Our target is the copper chaperone CopZ from Actinomycetota: MSQTLIQTSRAREYQVAGMSCTHCVSSVREEVSEIPGVGAVEIDLATGRLVVAGEGVSDDAVAAAVAEAGYEVAR

We start from this antibody Fv, with VH and VL each numbered sequentially: VH: EVQLVESGAEVKKPGSSVKVSCMASGGTSTNILASWVRQAPGQGLEWMGGIITTYDYINYAQKFQGRVTITADASTSTVYMELSSLRSEDTAVYYCARRVRIVLSGGLEVRIWVWGQGTTVTVSS VL: QSALTQPASLSGSPGQSITISCSGSSSYFENDFWISWYQQHPGKAPKLIIYDASKRPSGVSDRLSGSKSGTTASLTISGLQAEDEADYYCSSRDSSGNYVFGGGTKLTVL

Predicted complex (target, then binder):
């Protein structure tokens, strides 16, 4: 599956454990999208890969949003 | 199931301030994501500002910067918008909107915008 | 001028389909989560009809559908009925949380 191209903004990648359905992806996307400074959010359910584009977005904020959705950022 | 209750209609004189409240019922979230939107008679919807208490983040539309203050009280699940230095052009219906998490059948969660019915503020001498 | 451009008015006959466009700078279209549509009948508060660009809240007819392509969001109403006559607003935000509304589209059913 090809990735959507992430452009020009700071993009960070994360692994998210425990996502097993499309609704899981939607929940994570909704929580991460509410972090101030987040723009595009891409999630690959098959791999658990989360890509977050934005400005001023900390790893701790992303981890907290993923936890709020009920999942966990793996190391 | 979440309902937003806004404070009652207000008639104000130019130069004064108005503070509108918006309390959520039926919800359990301590985190508040809210916006204030107004609509002058015969006009469209105009965003004034919003607050995200999780991140201590408040953002105002440039048009209202310096005149609007948005605050929240998590203990009562209430959001406030105060608009100062009122002018006749501020006559409008003021809506609160909150992004709330709801649980659908099967345990699925979604987040949607829920709107209050609006608070009419009339500014006249 | 609104940051999101909608046609000021549209009309259609009962049974037809119509599509209302909403266009703006790419900064408002980076995330489907930001895009909503509202329906407003005269004298009433706006009603959310589409969220996350394409999803319908409970109680909204499946005749209403939303989509997004590039820097344009679209609301399509199929099987047009008299109760669809209303004002329609799109909304979005940018990454900093600056929300905007389109100027609104007055839909007339003839």
């Amino acid at each position: 599956m090809s990735q959507t191209l992430i452009q020009t903004s700071r993009a960070r990648e994360y692994q998210v454990a425990g996502m097993s359905c499309t609704h899981c992806v939607s929940s994570v996307r909704e929580e991460v999208s509410e972090i101030p400074g987040v723009g595009a959010v891409e999630i690959d359910l098959a791999t658990g890969r989360l890509v977050v584009a934005g400005e001023g977005v900390s790893d701790d904020a992303v981890a907290a949003a993923v936890a709020e959705a009920g999942y966990e950022v793996a190391r | 199931e979440v309902q937003l209750v806004e404070s009652g209609a207000e008639v104000k004189k130019p130069g004064s301030s108005v503070k509108v409240s918006c309390m959520a019922s039926g919800g359990t979230s301590t985190n508040i994501l809210a916006s204030w939107v107004r609509q002058a008679p015969g006009q469209g919807l105009e965003w004034m500002g919003g607050i995200i208490t999780t991140y201590d983040y408040i953002n105002y539309a440039q048009k209202f910067q310096g005149r609007v203050t948005i605050t929240a009280d998590a203990s009562t699940s209430t959001v406030y918008m105060e608009l100062s230095s009122l002018r006749s052009e501020d006559t409008a219906v003021y809506y609160c909107a909150r992004r709330v998490r709801i649980v659908l059948s099967g345990g699925l969660e979604v987040r949607i915008w829920v709107w209050g019915q609006g608070t009419t503020v009339t500014v006249s001498s | 001028q609104s940051a999101l451009t909608q046609p000021a008015s549209l009309s259609g006959s009962p049974g037809q389909s119509i599509t209302i466009s909403c266009s703006g700078s790419s900064s408002y279209f980076e995330n489907d989560f930001w895009i909503s549509w509202y329906q407003q009948h005269p004298g009433k508060a706006p009603k959310l009809i589409i969220y996350d660009a394409s999803k319908r809240p409970s109680g909204v007819s499946d005749r209403l559908s939303g989509s997004k392509s590039g820097t344009t969001a679209s609301l399509t109403i199929s099987g047009l009925q008299a109760e669809d006559e209303a004002d329609y607003y799109c909304s979005s935000r940018d990454s900093s949380g600056n929300y905007v509304f389109g100027g609104g589209t007055k839909l007339t059913v003839l």

Every structure and every effect on binding you'll meet here comes from computation, not experiment.

Round one is VH L33H, in CDR-H1, where the leucine rests against the target's Glu34. Set against the starting design, the variant has the predicted advantage, so it becomes our incumbent, the design we build on. The histidine makes a hydrogen bond to Glu34, and a carboxylate presumably prefers that polar partner to bare hydrocarbon.

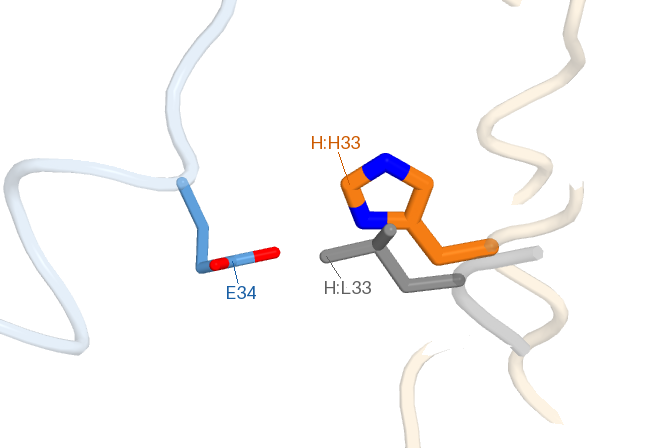
VH L33H beside target Glu34, with the old side chain in gray, the new one in orange and the target in blue. Each close-up shows one of several predicted models, with close polar atoms joined by dashes; some don't hold up in repeat predictions, and the text doesn't count them.

Round two is VH H33N/VL F33Q. VH His33 holds that hydrogen bond, and VL Phe33, in CDR-L1, lies against target Arg29 and Glu30. Change the binder this way and it is expected to bind less strongly, so the incumbent stays. The asparagine keeps the bond to target Glu34, while the glutamine adds another and still meets Glu30, but leaves Arg29. Perhaps the extra bond cannot repay the lost nonpolar packing, though either change could be responsible.

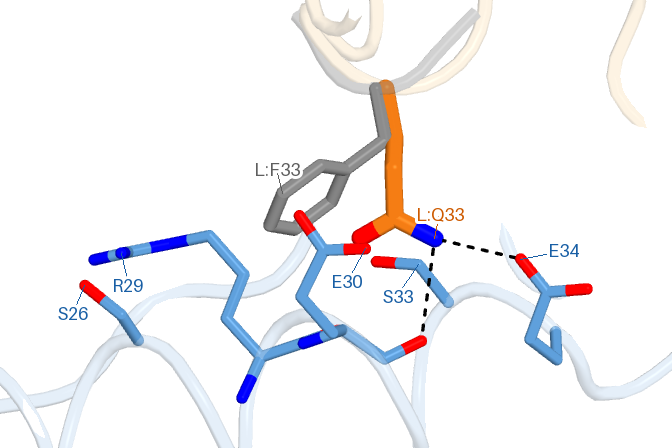
VL F33Q among target Arg29, Glu30, Ser33 and Glu34.

Next comes VH Y57G/R111F. VH Tyr57, in CDR-H2, leans on target Pro36. VH Arg111, in CDR-H3, forms a salt bridge with target Glu31, bonds through its backbone to Glu30, and lies along Glu30 and Glu34. For predicted binding, this pair is very harmful. Glycine leaves Pro36 behind, and phenylalanine touches Glu30 and Glu31 without answering their charge. Polar contacts rearrange elsewhere, with gains and losses. Removing both a ring and a complementary charge is probably too much.

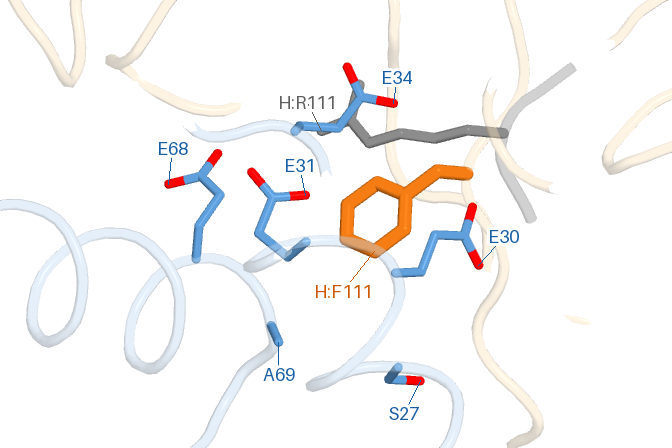
VH R111F facing target Glu30, Glu31, Glu34 and Glu68.

Round four, VH Y55N/Y57H, changes neighboring tyrosines: VH Tyr55 covers target Ile35 and Pro36, and VH Tyr57 shares that proline. The computed verdict is strongly destabilizing for binding. The variant cannot be placed reliably on the target, so we have no new contacts to read. My inference is that smaller, more polar side chains suit this nonpolar loop poorly.

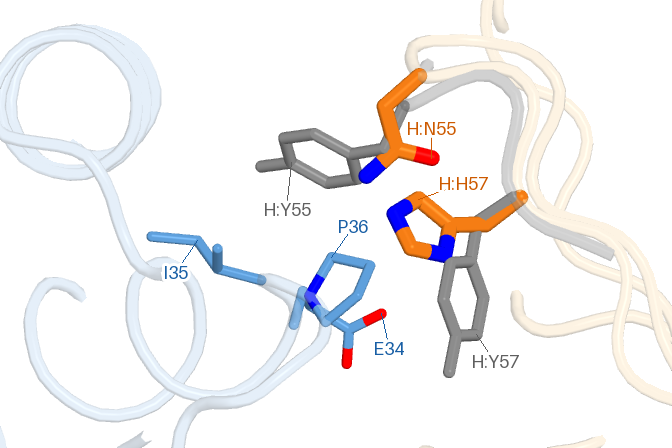
VH Y55N/Y57H laid onto the incumbent's pose, near target Glu34, Ile35 and Pro36.

Now take VH Y57L/VL N31T. The tyrosine sits on target Pro36, while VL Asn31, in CDR-L1, hydrogen-bonds to target Ser33 and the backbone of Gly39. Variant versus incumbent: a large predicted advantage to the incumbent. Again, no trustworthy binding pose emerges. Threonine may be too short to make the asparagine's bonds, and leucine may be a poor substitute for a ring against proline. We cannot separate the two.

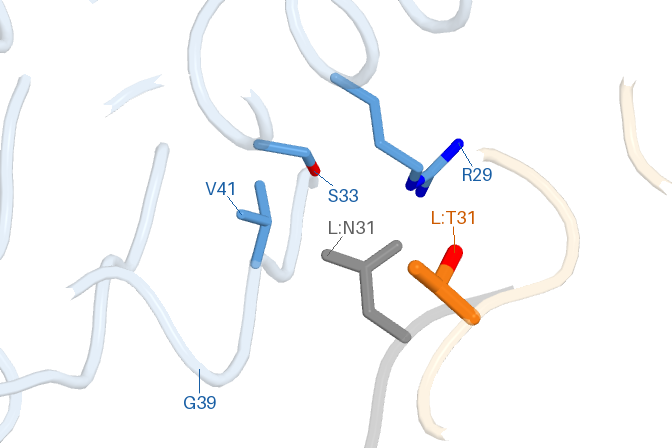
VL N31T with target Arg29, Ser33, Gly39 and Val41.

Round six is VH L108F/VL R93S. The CDR-H3 leucine contacts target His23, and the CDR-L3 arginine only grazes target Ser33 and Val38. With these changes, the antibody is predicted to bind far less strongly. Its placement is uncertain, so contacts cannot tell us why, or which change matters more.

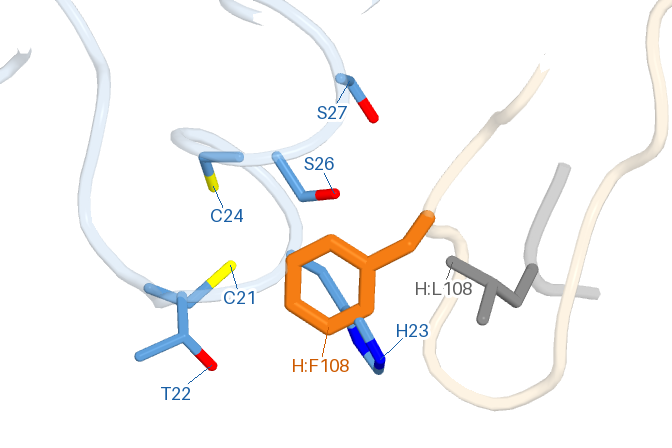
VH L108F laid onto the incumbent's pose, near target His23, Ser26 and Ser27.

In round seven we have VL E30N/W34R, both in CDR-L1. VL Glu30 brushes target Gly39 and Ala40, and VL Trp34 lies over Gly39. For modelled binding, the pair is harmful. The asparagine finds no lasting contact, the arginine just reaches target Ser33 and Val38, and VL Asn31 loses its bond to the Gly39 backbone. Glycine leaves its backbone accessible, and a flat ring plausibly covers it better than a flexible, charged chain.

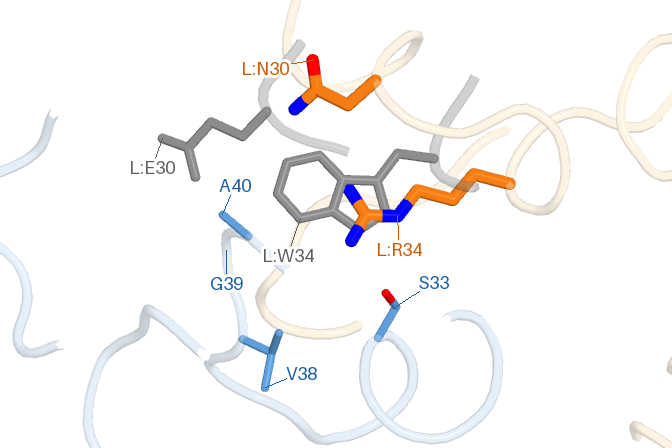
VL E30N/W34R around target Ser33, Val38, Gly39 and Ala40.

Round eight is a single change in CDR-L3, VL S95H. The serine's backbone hydrogen-bonds to the backbone of target Gly37. The prediction comes back as destabilizing for binding. That bond survives, and the histidine even adds packing against target Gly39, so the contacts alone don't explain it. A bulky ring may be awkward where two backbones come so close.

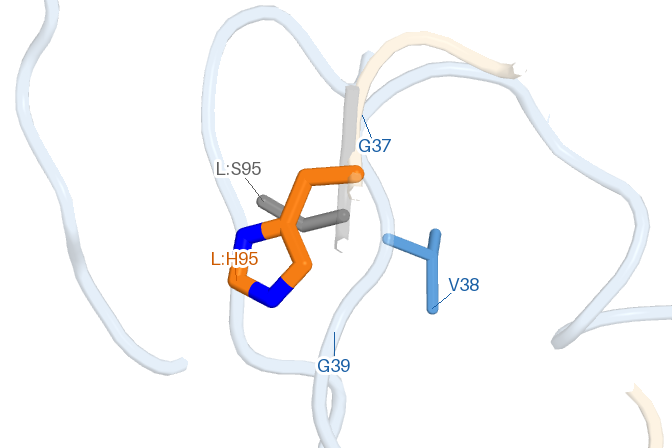
VL S95H next to target Gly37, Val38 and Gly39.

Round nine, VH L108E/VL S95A, revisits the leucine on target His23 and the serine bonded to target Gly37. Against the incumbent, the predicted advantage goes to the variant, and we carry both changes forward. The glutamate still lies against His23; the alanine keeps the backbone bond and now nestles against Gly37 too. A methyl group may fit that spot neatly, or glutamate may suit the histidine, but neither change earns the credit alone.

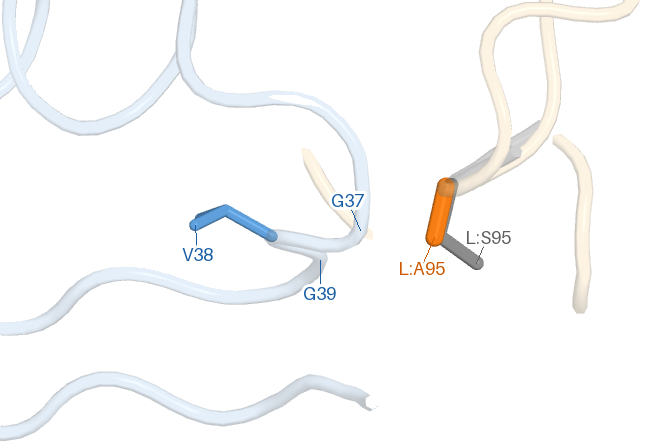
VL S95A next to target Gly37, Val38 and Gly39.

On that new incumbent comes VL N31D. Remember that this asparagine bonds to target Ser33 and the Gly39 backbone. Make the change, and the expected binding is weaker. Aspartate loses both bonds and only skims Ser33, although VL Arg93 picks up that serine's backbone. The shape hardly differs, so the likely lesson is chemical: an amide can donate hydrogen bonds, and a carboxylate cannot.

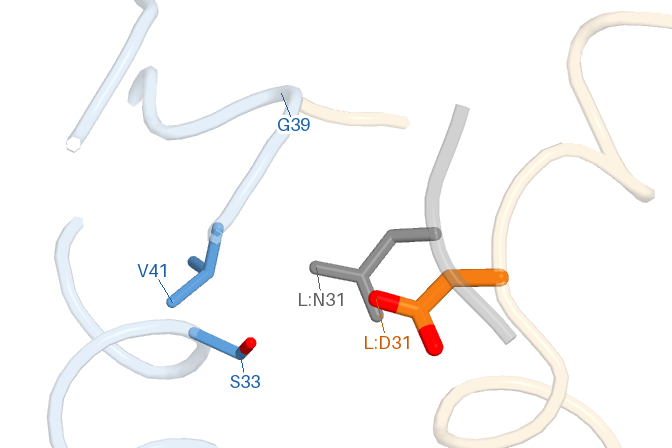
VL N31D with target Ser33, Gly39 and Val41.

Round eleven is VH R101Y/E108L. In CDR-H3, VH Arg101 forms salt bridges with target Glu31 and Glu68, while VH Glu108 sits against target His23. The predicted effect on binding is very harmful. Tyrosine offers a hydrogen bond to Glu31 in place of those bridges, the leucine still meets His23, and VH Arg111 stops packing against target Glu30. I suspect the lost positive charge, though we have also undone part of round nine.

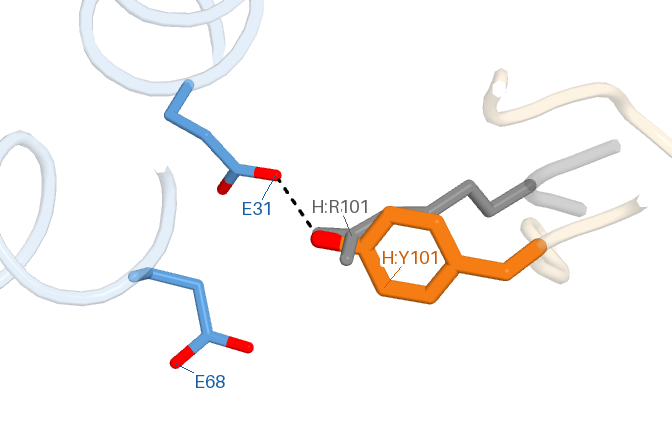
VH R101Y with target Glu31 and Glu68.

Next is VH Y55H, at the tyrosine covering target Ile35 and Pro36. The modelled verdict: destabilizing for binding. Histidine touches the same residues, and VH Glu108 gains a contact with target Ser26, so no missing partner accounts for this. As round four suggested, a larger, less polar ring probably covers this patch better.

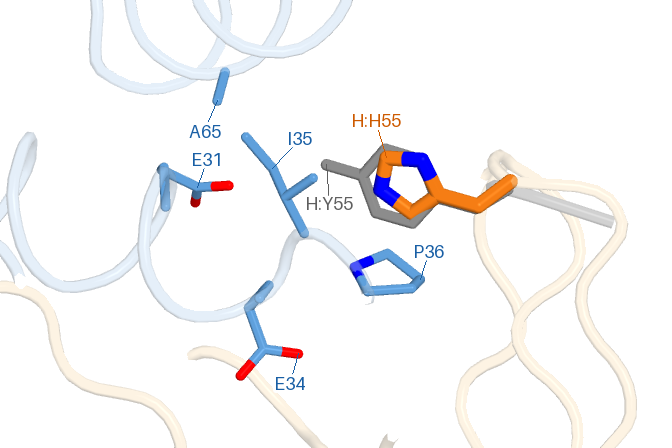
VH Y55H near target Glu34, Ile35 and Pro36.

Round thirteen is VH D56G/VL A95Y. The CDR-H2 aspartate has no consistent contact with the target, while the alanine sits against target Gly37, backbone bonded to backbone. In the computed comparison, the incumbent wins by a wide margin. The glycine makes no steady contact either. The tyrosine keeps the backbone bond but moves its packing to target Gly39, and the whole pose shifts. That echoes the trouble with bulk in round eight, though glycine could also loosen CDR-H2.

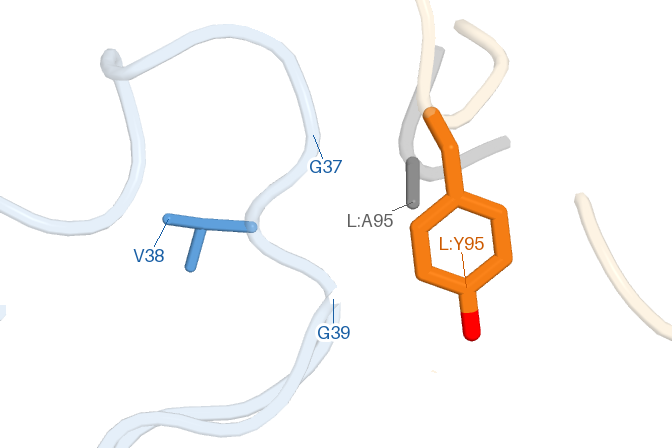
VL A95Y next to target Gly37, Val38 and Gly39.

Now consider VL F33D. In the incumbent, this phenylalanine spans target Arg29, Glu30 and Ser33. With aspartate there, the antibody is predicted to hold on less strongly. It gains a salt bridge to Arg29 but puts negative charge beside target Glu30, and VH Arg111 loses its packing on that glutamate. Repulsion and lost nonpolar contact probably outweigh the new bridge.

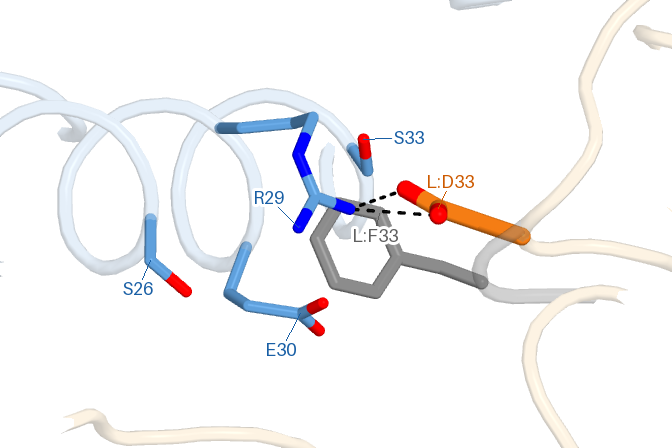
VL F33D among target Ser26, Arg29, Glu30 and Ser33.

Round fifteen is VH V110P/VL E30V. The CDR-H3 valine just grazes the target's Glu30, and VL Glu30 is in similarly light contact with target Gly39 and Ala40. For expected binding, this pair is harmful. Yet the new VL valine settles onto Gly39 and Ala40, and the proline still grazes target Glu30. The contacts leave the loss unexplained; proline might strain the backbone next to VH Arg111.

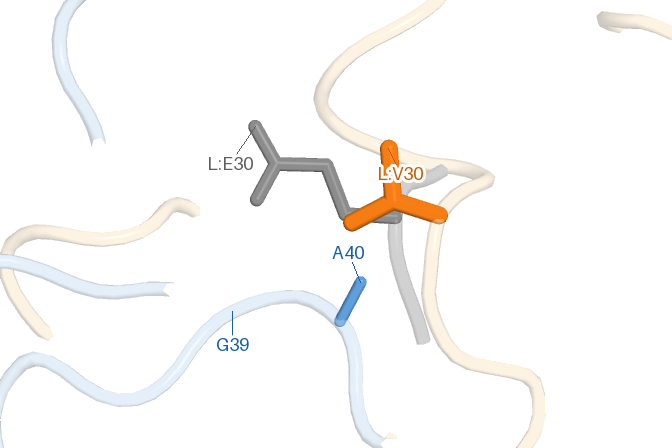
VL E30V beside target Gly39 and Ala40.

Round sixteen brings VH S105P/VL G97A, in CDR-H3 and CDR-L3. Neither original residue keeps in contact with the target. The computed verdict is stabilizing for binding, and both changes join the incumbent. The new residues make no lasting contact either, so any explanation is indirect. Both restrict backbone freedom, and one or both may help hold a loop in its binding shape.

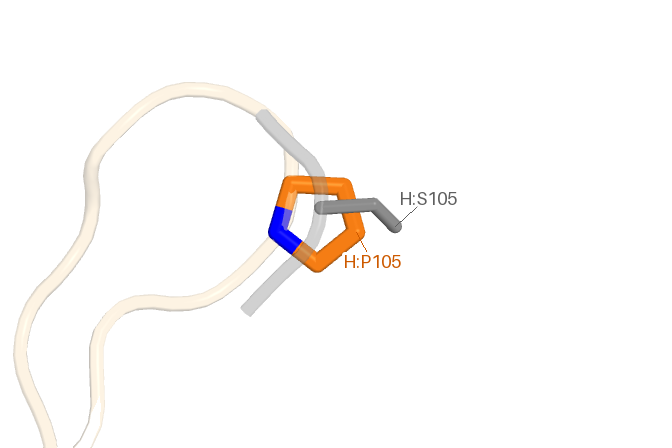
VH S105P, with no target residue close enough to be drawn.

Round seventeen is VL F33L, returning to the phenylalanine across target Arg29, Glu30 and Ser33. Variant versus incumbent: predicted advantage to the variant, which we keep. Leucine holds on to Arg29 and Glu30 but gives up Ser33. Meanwhile VH His33 and VH Tyr55 gain packing against target Glu34, and VH Glu108 against target Ser26. A smaller side chain that remains nonpolar may let the antibody settle closer.

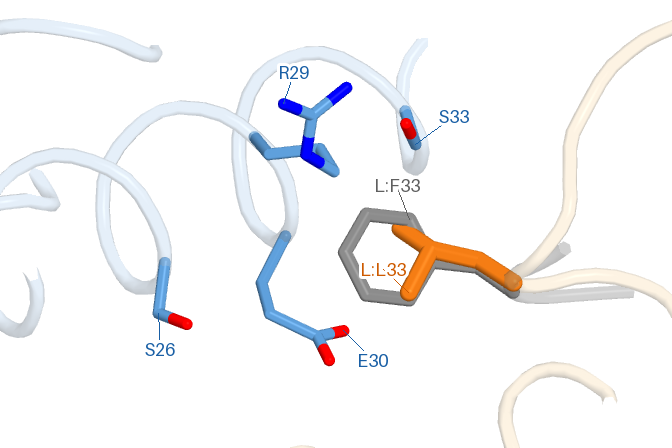
VL F33L among target Ser26, Arg29, Glu30 and Ser33.

That gives us our best design, carrying VH L33H/S105P/L108E and VL F33L/S95A/G97A, with a confidently modelled interface and far better predicted binding than the start: VH: EVQLVESGAEVKKPGSSVKVSCMASGGTSTNIHASWVRQAPGQGLEWMGGIITTYDYINYAQKFQGRVTITADASTSTVYMELSSLRSEDTAVYYCARRVRIVLPGGEEVRIWVWGQGTTVTVSS VL: QSALTQPASLSGSPGQSITISCSGSSSYFENDLWISWYQQHPGKAPKLIIYDASKRPSGVSDRLSGSKSGTTASLTISGLQAEDEADYYCSSRDASANYVFGGGTKLTVL

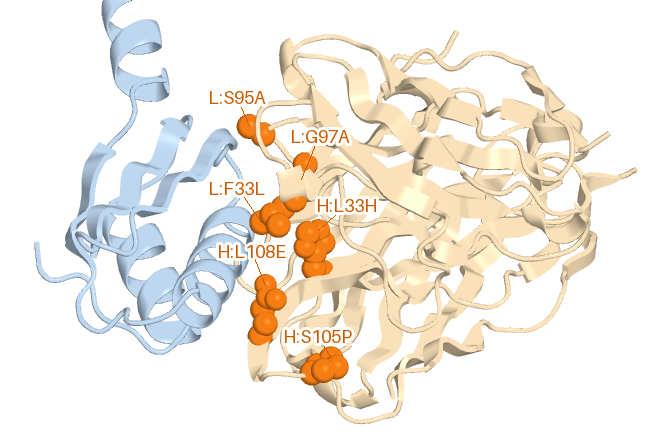
The whole final complex, with the target in pale blue, the binder in pale orange and the changed side chains as orange spheres.

So what does CopZ want from a binder? The predictions favor positive charges and hydrogen-bond donors facing its acidic helical surface. VH Arg99, Arg101 and Arg111 between them pair with target Glu30, Glu31, Glu34 and Glu68, and VH His33 bonds to Glu34. Beside that surface, they favor tyrosines at VH 55 and 57 over target Ile35 and Pro36, and a moderately sized nonpolar residue, leucine, at VL 33 against target Arg29 and Glu30.

Around the target's Gly37 and Gly39, the preferred design has an amide at VL 31, tryptophan at VL 34 and a small side chain at VL 95. VL Ala95 and VH Glu108 are supported only as a pair, as are VH Pro105 and VL Ala97.

The predictions disfavor an acid at VL 31 or 33, bulk at VL 95, and designs that give up the CDR-H2 tyrosines or VH Arg101 or Arg111, although those arginines were changed only alongside other residues. And they caution against valuing a new contact for its own sake: several variants gain one and are still expected to bind less well.